# Editing a nanobody against a Dialister NTF2 family protein

The target was a nuclear transport factor 2 family protein from Dialister.

Target sequence: MSLEMLEEKEAIRELMDRFSCLECDIEGQSRFFTEDCLIRIHAGGEVTMEMKGREEMVRKFSGFASSVKASHHMNGQQVIEIHGNTATDTHYCRTVLLISMNGKDYFYDHYLRYEDQLVKTGGLWKIAVRDQYFVMSERREKI

Starting nanobody (numbered sequentially, as is the target): EVQLVESGGGVVQPGGSLRLSCVASRIDFPILMMAWYRQTPGNQRDWLATIFLSGGQFYADSVKGRFTVSRDNAKNTVYLQMNSLRPEDTALYYCRDAELFYWGQGTLVTVSS

Predicted structure:
């Protein structure tokens, strides 16, 4: 593996880590996507949501983000394949959200897999297609 | 485990309207995302709409502008308002906790003259 290949994989790994550090900053997270991106969310082998474009992502997720008191998004292993100006990144992550509803706080604990397709334009990698999978989920009331 | 019961299906003429309900029971926690699907015989289930606990709404292209999802969190109920119904909307309609794997029995909608 060449030094250039290592640098490209590290750039993609850092992109994913920066995305996760911005959990619930939807405007900030959107900058890692192409303008015409496709985002699909899956659970139990079925699509549960689809969004097209950064503008729709920001507009429709902002309401959700405003209900989150605290979040923790931890990335796990990443498998990155680079093919010229395109790439794939498969990674697992765990996202825990603290959400208030009617004066009570609840934890939503999500075990996720992302299957991302990326393009490099203008020297920068961006996510063109994201397939997010709910692998396991748990819920609990905050004590 | 969460139980989901769909209702409000029936027979309606083309151009008509129908409101489906989905009542969730055995819930210890608010359901974060609720989704509606439909299925015709011999086909996969089609995703139609998803609504977040916070009220954010997402729609498949096939139903945008005609269907509206809403929820009443106090009643643990999600609604699908279907307007301008067409014969191709004839299907079995399901609701789902969008993070989980199980399905209810569904409610049948028939659009015919």
């Amino acid at each position: 593996m060449s030094l250039e290949m290592l640098e490209e994989k590290e750039a993609i790994r850092e992109l994913m880590d920066r995305f996760s550090c911005l959990e619930c900053d939807i405007e900030g997270q959107s900058r890692f996507f192409t303008e015409d991106c496709l985002i699909r969310i899956h659970a139990g082998g079925e699509v549960t949501m689809e969004m097209k474009g950064r503008e729709e992502m920001v507009r429709k997720f902002s309401g959700f983000a405003s209900s989150v008191k605290a979040s923790h998004h931890m990335n796990g292993q990443q498998v990155i394949e680079i093919h010229g100006n395109t790439a794939t990144d498969t990674h697992y992550c765990r996202t825990v959200l603290l959400i208030s509803m009617n004066g009570k706080d609840y934890f939503y604990d999500h075990y996720l897999r992302y299957e991302d397709q990326l393009v490099k334009t203008g020297g920068l990698w961006k996510i063109a297609v994201r397939d997010q999978y709910f692998v396991m989920s748990e819920r609990r009331e905050k004590i | 485990e969460v139980q989901l019961v769909e209702s409000g299906g029936g027979v309606v003429q083309p151009g008509g309207s129908l409101r489906l309900s989905c009542v969730a029971s055995r819930i210890d926690f608010p359901i974060l995302m609720m989704a509606w699907y439909r299925q015709t015989p011999g086909n996969q289930r089609d995703w139609l709409a998803t609504i977040f606990l916070s009220g954010g709404q997402f729609y498949a292209d096939s139903v945008k502008g005609r269907f509206t999802v809403s929820r009443d969190n106090a009643k643990n109920t999600v609604y699908l308002q279907m307007n301008s119904l067409r014969p191709e909307d004839t299907a079995l309609y399901y609701c789902r906790d969008a993070e989980l794997f199980y399905w209810g029995q569904g409610t049948l909608v028939t659009v015919s003259s």

All structures and binding effects described here were computed, not measured.

## Isoleucine 31 to glutamate

The binder's Ile31, in CDR1, only grazed the target's Arg139. Changing it to glutamate yielded a mutant predicted to grip about as firmly as the starting design, which remained the current lead. Glu31 also only grazed Arg139, so the opposite charges probably sat too far apart to help.

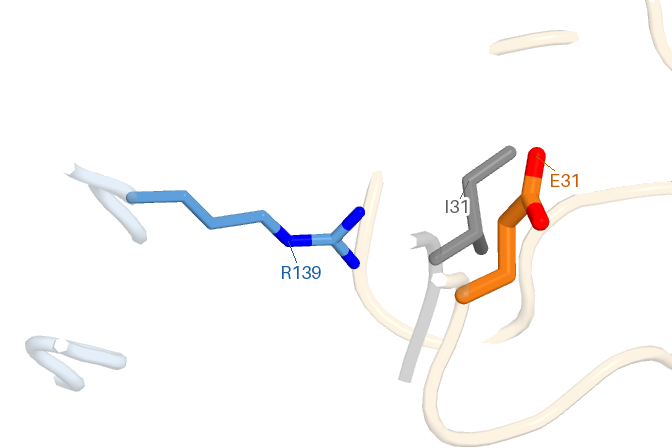
Isoleucine 31 to glutamate beside Arg139, with the old side chain in gray, the new one in orange and target residues in blue. Here and below, any dashes link polar atoms that lie close in one sampled model; a bond that most other predictions lack is treated as absent in the text.

## Serine 54 to asparagine

Ser54 in CDR2 lightly brushed the target's Gly63, Phe64 and Ser67. For this binder, asparagine was predicted to help binding, and the mutant became the current lead. Asn54 hydrogen-bonded to Ser67, while the binder's Leu32 and Trp47 gained contacts with target Ile99 and Val47, respectively. A somewhat larger side chain probably reached this helical stretch more easily.

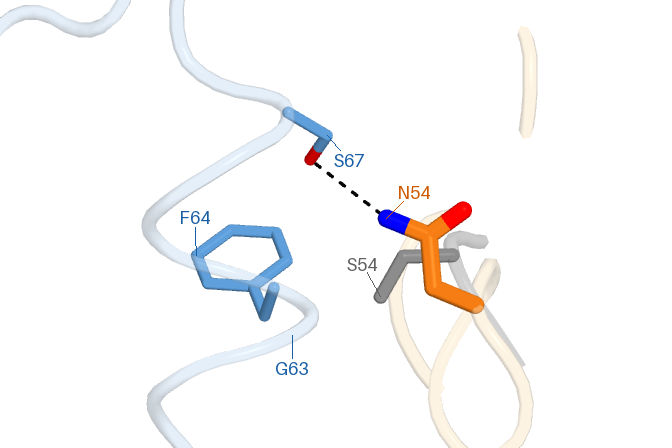
Serine 54 to asparagine, with target Gly63, Phe64 and Ser67.

## Glycine 56 to lysine

Gly56 in CDR2 made only glancing contact with the target's Lys60. In the computational screen, lysine was predicted to weaken binding sharply, and it was dropped. Lys56 lay against target Gly63, and the binder's Phe52 lost its contact with target Phe61. The loop may need glycine's small size or backbone freedom, and a positive charge near Lys60 could have added repulsion.

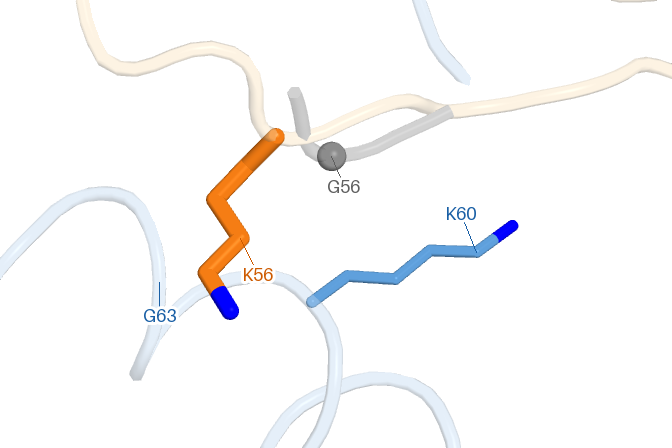
Glycine 56 to lysine, with target Lys60 and Gly63.

## Proline 30 to leucine, arginine 96 to leucine, leucine 100 to histidine

Pro30 in CDR1 rested on the target's Met101 and Tyr106, with a backbone hydrogen bond to Tyr108. In CDR3, Arg96 bonded to the backbone of target Ala43 and touched Glu46, while Leu100 lay against Arg139. After these edits, predicted affinity was lower, so the current lead stayed.

His100 added hydrogen bonds to the target's Ser137 backbone and Arg139, but Leu30 lost Tyr106 and Leu96 lost the arginine's contacts. The salt bridge from binder Glu99 to Arg139 and the bond from binder Asn54 to Ser67 also disappeared. The losses apparently outweighed the gains, though no single edit could be blamed.

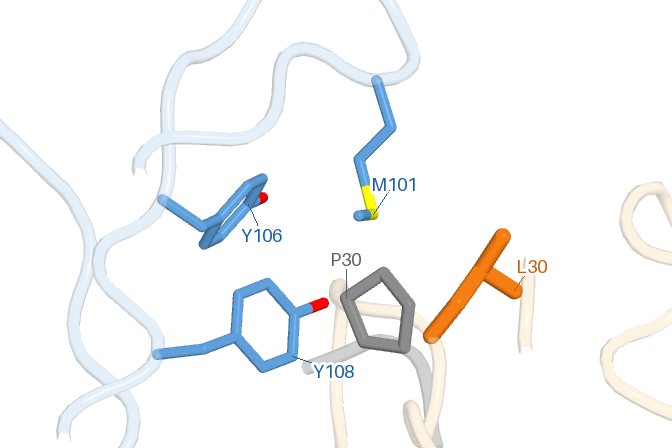
Proline 30 to leucine, with target Met101, Tyr106 and Tyr108.

## Threonine 50 to histidine, phenylalanine 58 to methionine, glutamate 99 to serine

In CDR2, Thr50 hydrogen-bonded to the backbone of target Thr48, and Phe58 nestled among Met49, Met51, Lys60 and Phe61. Glu99 in CDR3 bonded to target His110, touched Phe134 and paired with Arg139. Replacing all three yielded a mutant predicted to grip far less firmly than the current lead, and it was discarded. Its placement on the target was too uncertain to read contacts from. Disturbing several anchors at once was plausibly too much.

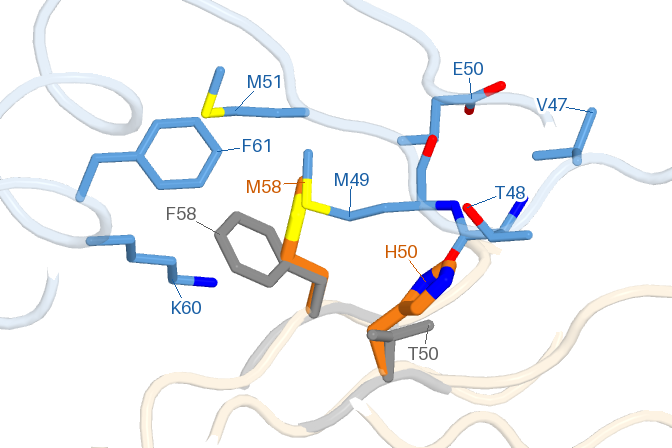
Phenylalanine 58 to methionine and threonine 50 to histidine, overlaid on the current lead's pose, with target Val47 through Met51, Lys60 and Phe61.

## Threonine 50 to alanine

This edit changed only the binder's Thr50, which bonded to the target's Thr48 backbone. Alanine was predicted to hinder binding severely and was not kept. Having no hydroxyl, Ala50 lost the bond and hardly reached Thr48. Binder Trp47 also lost target Val47 and Glu50, and binder Met33 lost Phe134. Threonine's compact shape and hydroxyl probably held this region in register with the target strand.

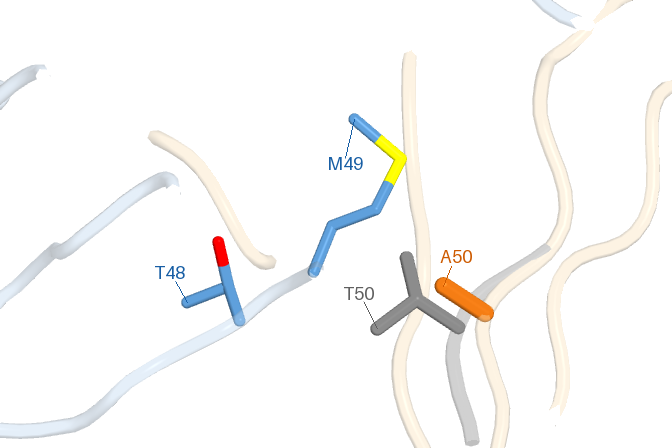
Threonine 50 to alanine, with target Thr48 and Met49.

## Leucine 100 to tyrosine

Leu100 in CDR3 leaned on the target's Arg139. The screen predicted that tyrosine would leave binding essentially unchanged, so leucine stayed. Tyr100 kept that contact and hydrogen-bonded to the backbone of target Ser137. However, binder Glu99 lost its salt bridge to Arg139, and binder Tyr37 lost contact with target Glu46. The gains and losses may have cancelled.

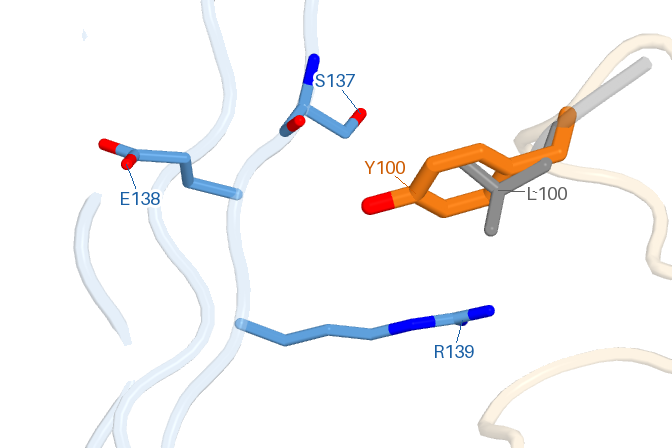
Leucine 100 to tyrosine, with target Ser137, Glu138 and Arg139.

## Glutamate 99 to tyrosine

The binder's Glu99 engaged the target's His110, Phe134 and Arg139. With tyrosine in its place, computed affinity was much lower, and the edit was dropped. Tyr99 still bonded to His110 and touched Phe134, adding Ser137, but it could not form the salt bridge. Binder Leu100 also lost Arg139. Because the previous mutant had lost the same bridge at little predicted cost, the ring's bulk probably mattered along with the missing charge.

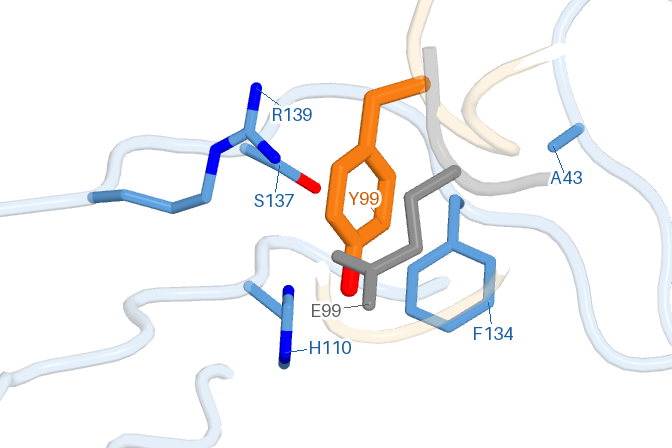
Glutamate 99 to tyrosine, with target Ala43, His110, Phe134, Ser137 and Arg139.

## Phenylalanine 29 to valine

Phe29 in CDR1 spread across the target's Tyr106, Arg139, Arg140 and Glu141. Valine yielded a mutant expected to grip more firmly, and it became the current lead. Val29 gave up Glu141 but reached Tyr108. Elsewhere, binder Ile31 settled against Arg139, Tyr37 bonded to target Thr48, and Phe101 met target Phe134, although Leu32 and Glu99 lost some packing. The smaller hydrophobic side chain may have let the binder seat more closely.

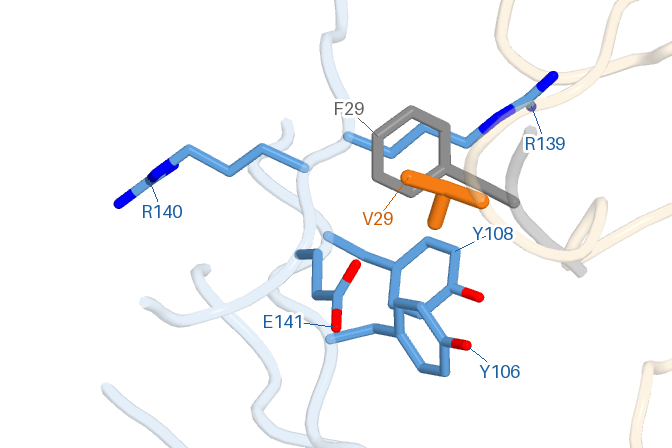
Phenylalanine 29 to valine, with target Tyr106, Tyr108 and Arg139 through Glu141.

## Valine 29 to arginine, proline 30 to isoleucine, threonine 50 to asparagine

The binder's Val29 and Pro30 covered the target patch around Tyr106 and Tyr108, and Thr50 bonded to the target's Thr48 backbone. Together, the edits were predicted to hinder binding badly, and none was kept. No reliable bound arrangement emerged. Putting arginine beside the target's Arg139 and Arg140 was one suspect and losing Thr50 another, but this mutant could not separate them.

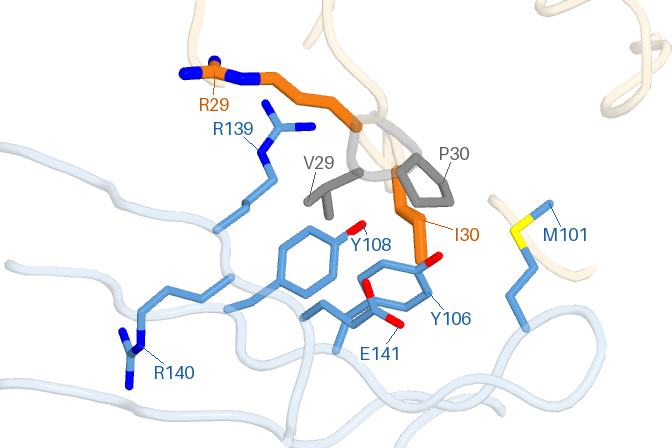
Proline 30 to isoleucine and valine 29 to arginine, with target Met101, Tyr106, Tyr108 and Arg139 through Glu141.

## Phenylalanine 58 to leucine

The ring of the binder's Phe58 sat among the target's Met49, Met51, Lys60 and Phe61. Leucine was predicted to weaken binding, so phenylalanine stayed. Leu58 kept the methionines and Lys60 but fell short of Phe61, and the contacts recently gained by binder Ile31, Tyr37 and Phe101 vanished. This largely hydrophobic hollow between strand and helix seemed to suit phenylalanine's longer, flat side chain.

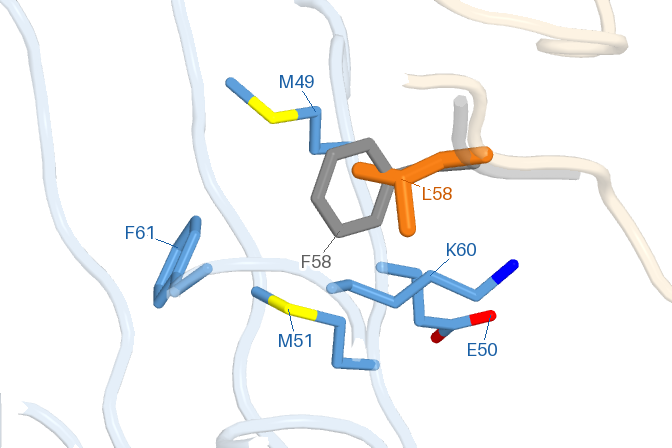
Phenylalanine 58 to leucine, with target Met49 through Met51, Lys60 and Phe61.

## Aspartate 28 to threonine, phenylalanine 52 to leucine, asparagine 54 to valine

Asp28 in CDR1 skimmed the target's Tyr106. In CDR2, Phe52 contacted target Met49, Phe61 and Phe64, while Asn54, as modelled in the current lead, touched Phe64 and bonded to the Gly63 backbone. After these edits, predicted affinity was higher, and all three were carried into the new current lead.

Thr28 remained peripheral, Leu52 kept both phenylalanines but lost Met49, and Val54 rested against Ser67. A hydrogen bond from position 54 was evidently dispensable. Compact hydrophobic side chains may have fitted the helix better, but the contacts did not clearly explain the gain, and no edit was isolated.

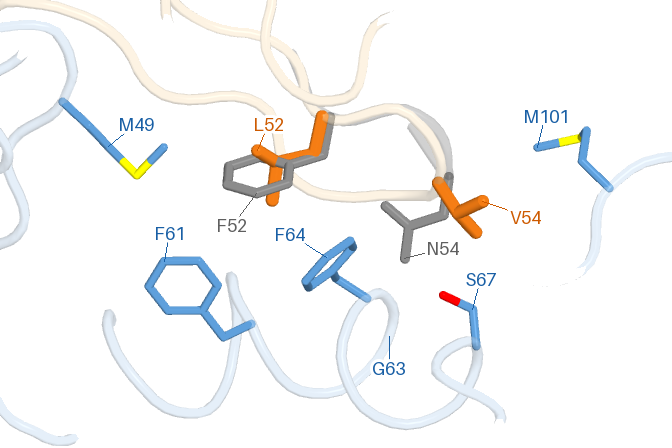
Phenylalanine 52 to leucine and asparagine 54 to valine, with target Met49, Phe61, Gly63, Phe64, Ser67 and Met101.

## Aspartate 97 to proline

Asp97 in CDR3 formed a salt bridge with the target's Arg139. Proline yielded a mutant predicted to grip less firmly than the current lead, and it was set aside. Pro97 made no consistent contact with the target, and binder Glu99 lost its bond to His110. Removing the charge probably hurt, and proline's rigid backbone may also have reshaped the loop.

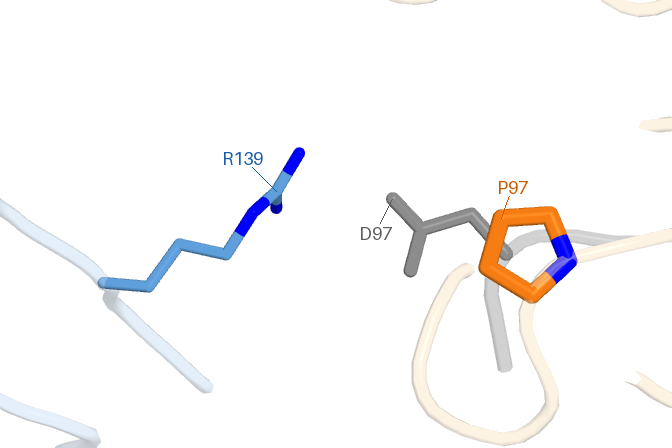
Aspartate 97 to proline, with target Arg139.

## Methionine 33 to isoleucine

Met33 in CDR1 touched the target's Thr48 and Phe134. Isoleucine was predicted to be roughly binding-neutral, and methionine was retained. Ile33 kept Phe134 and exchanged Thr48 for Met49. Either hydrophobic side chain seemed able to fill this space.

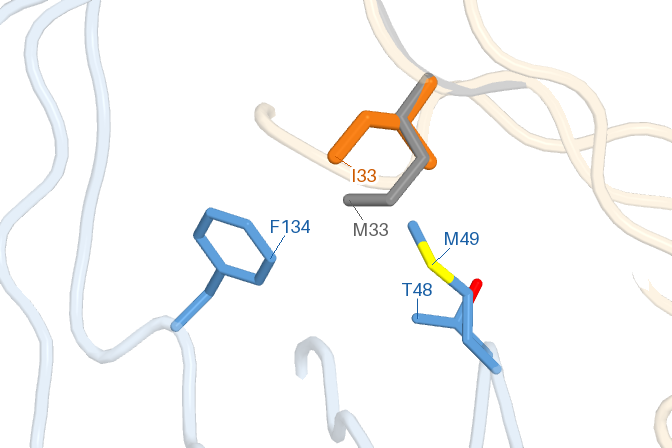
Methionine 33 to isoleucine, with target Thr48, Met49 and Phe134.

## Isoleucine 27 to tyrosine, leucine 52 to valine, arginine 96 to alanine

The binder's Ile27 lay at the fringe of target Arg139, Leu52 contacted target Phe61 and Phe64, and Arg96 engaged Ala43 and Glu46. In the screen, this combination was predicted to weaken binding, so the current lead stood. Val52 kept both aromatic partners, but neither Tyr27 nor Ala96 held any stable contact. Losing Arg96 was a plausible cause, since the earlier mutant lacking it also fared worse, though both carried other edits.

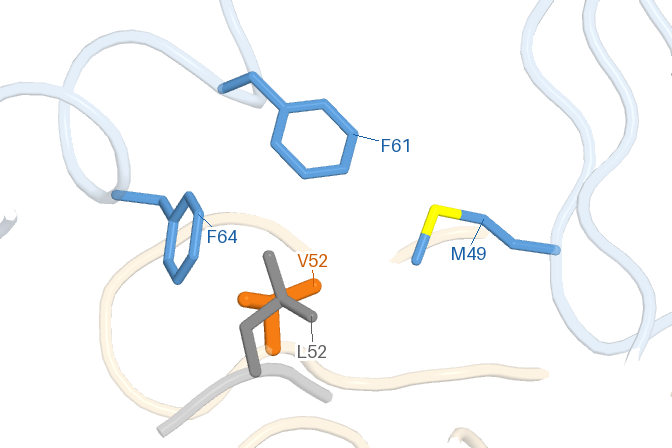
Leucine 52 to valine, with target Met49, Phe61 and Phe64.

## Glutamate 99 to histidine, leucine 100 to glutamate, phenylalanine 101 to tryptophan

In CDR3, Glu99 linked the target's His110 and Arg139, Leu100 lay along Ser137 and Arg139, and Phe101 touched Ala43, Gly44 and Phe134. After these edits, modelled affinity was lower, and none was kept. His99 touched Phe134 and Ser137 but lost the polar links, Glu100 scarcely reached Arg139, and Trp101 retained only Gly44. Moving the acid one position along apparently did not replace it, although the larger ring could also have contributed.

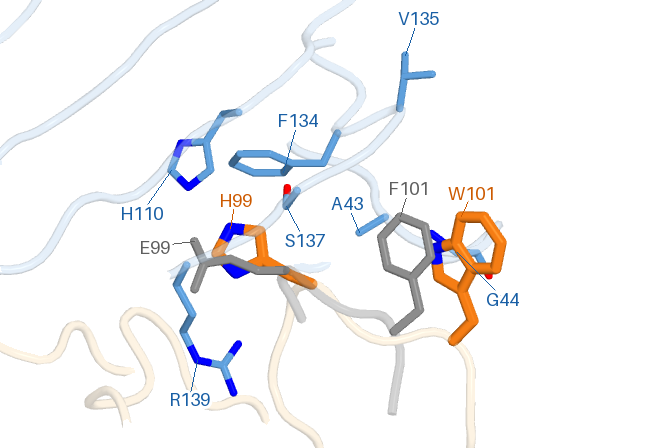
Glutamate 99 to histidine and phenylalanine 101 to tryptophan, with target Ala43, Gly44, His110, Phe134, Val135, Ser137 and Arg139.

## Proline 30 to isoleucine, glycine 56 to leucine, aspartate 97 to asparagine

The binder's Pro30 contacted target Tyr106 and Tyr108, Gly56 sat just off target Lys60, and Asp97 paired with Arg139. The edits yielded a mutant expected to grip much less firmly, and it was discarded. Ile30 traded Tyr106 for Met101 and added a backbone bond to Arg139, Leu56 met Phe64, and neutral Asn97 lost the salt bridge. Earlier single edits at 56 and 97 had each lowered predicted binding, so both were likely contributors.

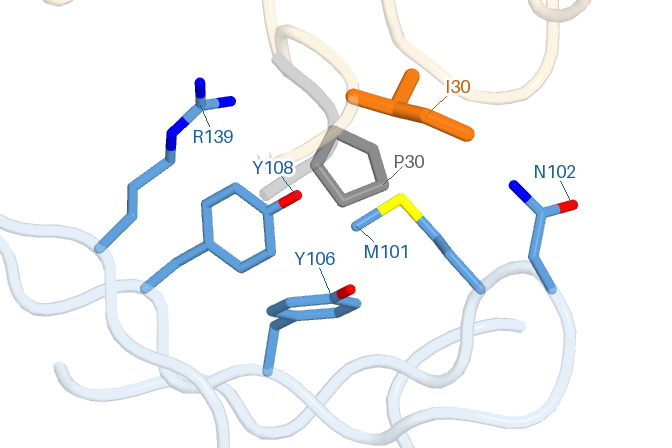
Proline 30 to isoleucine, with target Met101, Asn102, Tyr106, Tyr108 and Arg139.

## Phenylalanine 58 to tyrosine, glutamate 99 to glutamine, phenylalanine 101 to leucine

The binder's Phe58 filled the hollow beside target Phe61, Glu99 engaged His110 and Arg139, and Phe101 spanned target Ala43, Gly44 and Phe134. For this binder, the combination was predicted to hinder binding, and the current lead was unchanged. Tyr58 bonded to the Lys60 backbone but lost Phe61. Gln99 kept the His110 bond without the salt bridge, and Leu101 lost Phe134. Each conservative edit gave something up, so the cost may have been shared.

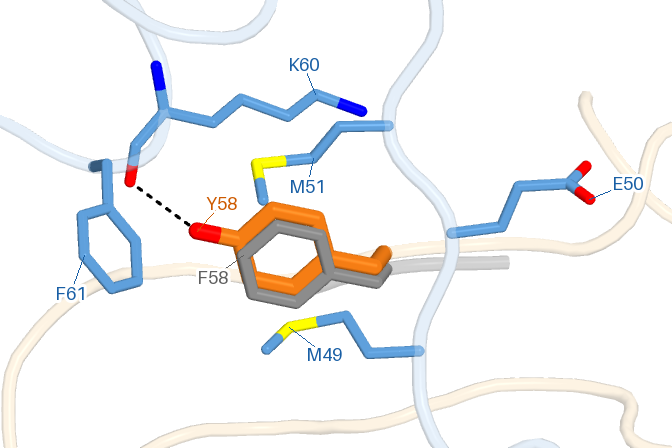
Phenylalanine 58 to tyrosine, with target Met49 through Met51, Lys60 and Phe61.

## The overall best design

The best design carried aspartate 28 to threonine, phenylalanine 29 to valine, phenylalanine 52 to leucine, and serine 54 to valine by way of asparagine. It was predicted to bind far better than the starting nanobody, with a confidently modelled interface.

Final sequence: EVQLVESGGGVVQPGGSLRLSCVASRITVPILMMAWYRQTPGNQRDWLATILLVGGQFYADSVKGRFTVSRDNAKNTVYLQMNSLRPEDTALYYCRDAELFYWGQGTLVTVSS

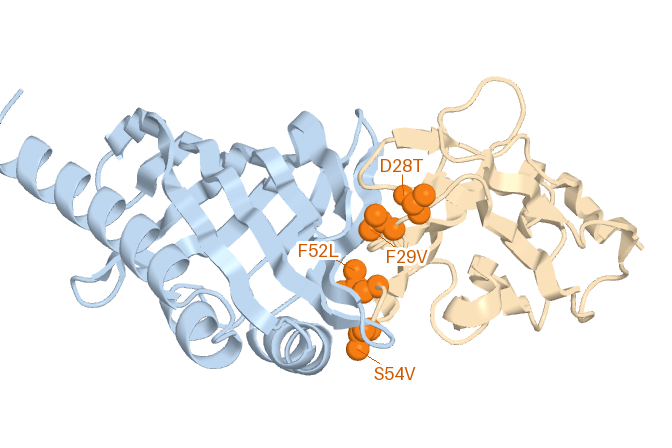
The final complex, with the target in pale blue, the binder in pale orange and side chains that differ from the start as orange spheres.

## What this target wants from a binder

Along the target strand from Glu46 to Lys52, the predictions favored keeping the binder's Thr50, whose hydroxyl bonded to the Thr48 backbone. Framework residues Tyr37, Trp47, Asp61 and Trp103 also held this strand, but were never varied.

Against the target's Lys60 to Ser67 stretch, the predictions favored phenylalanine at binder position 58, reaching Phe61, and glycine at 56. Leu52 and Val54 suited this surface as part of a combined edit. Near target Tyr106 and Tyr108, compact Val29 beat phenylalanine, and Pro30 was never replaced with a gain.

In CDR3, the predictions favored acids at 97 and 99 facing the target's Arg139, with Glu99 also bonding to His110. Arg96 and Phe101 looked worth keeping near target Ala43, though they were changed only in combinations. Binder positions 31, 33 and 100 each tolerated a single edit without benefit.

The predictions argued against removing Thr50, adding a large side chain at 56, shrinking Phe58 or replacing either CDR3 acid. New hydrogen bonds did not reliably help when existing packing or charge pairs were lost in exchange.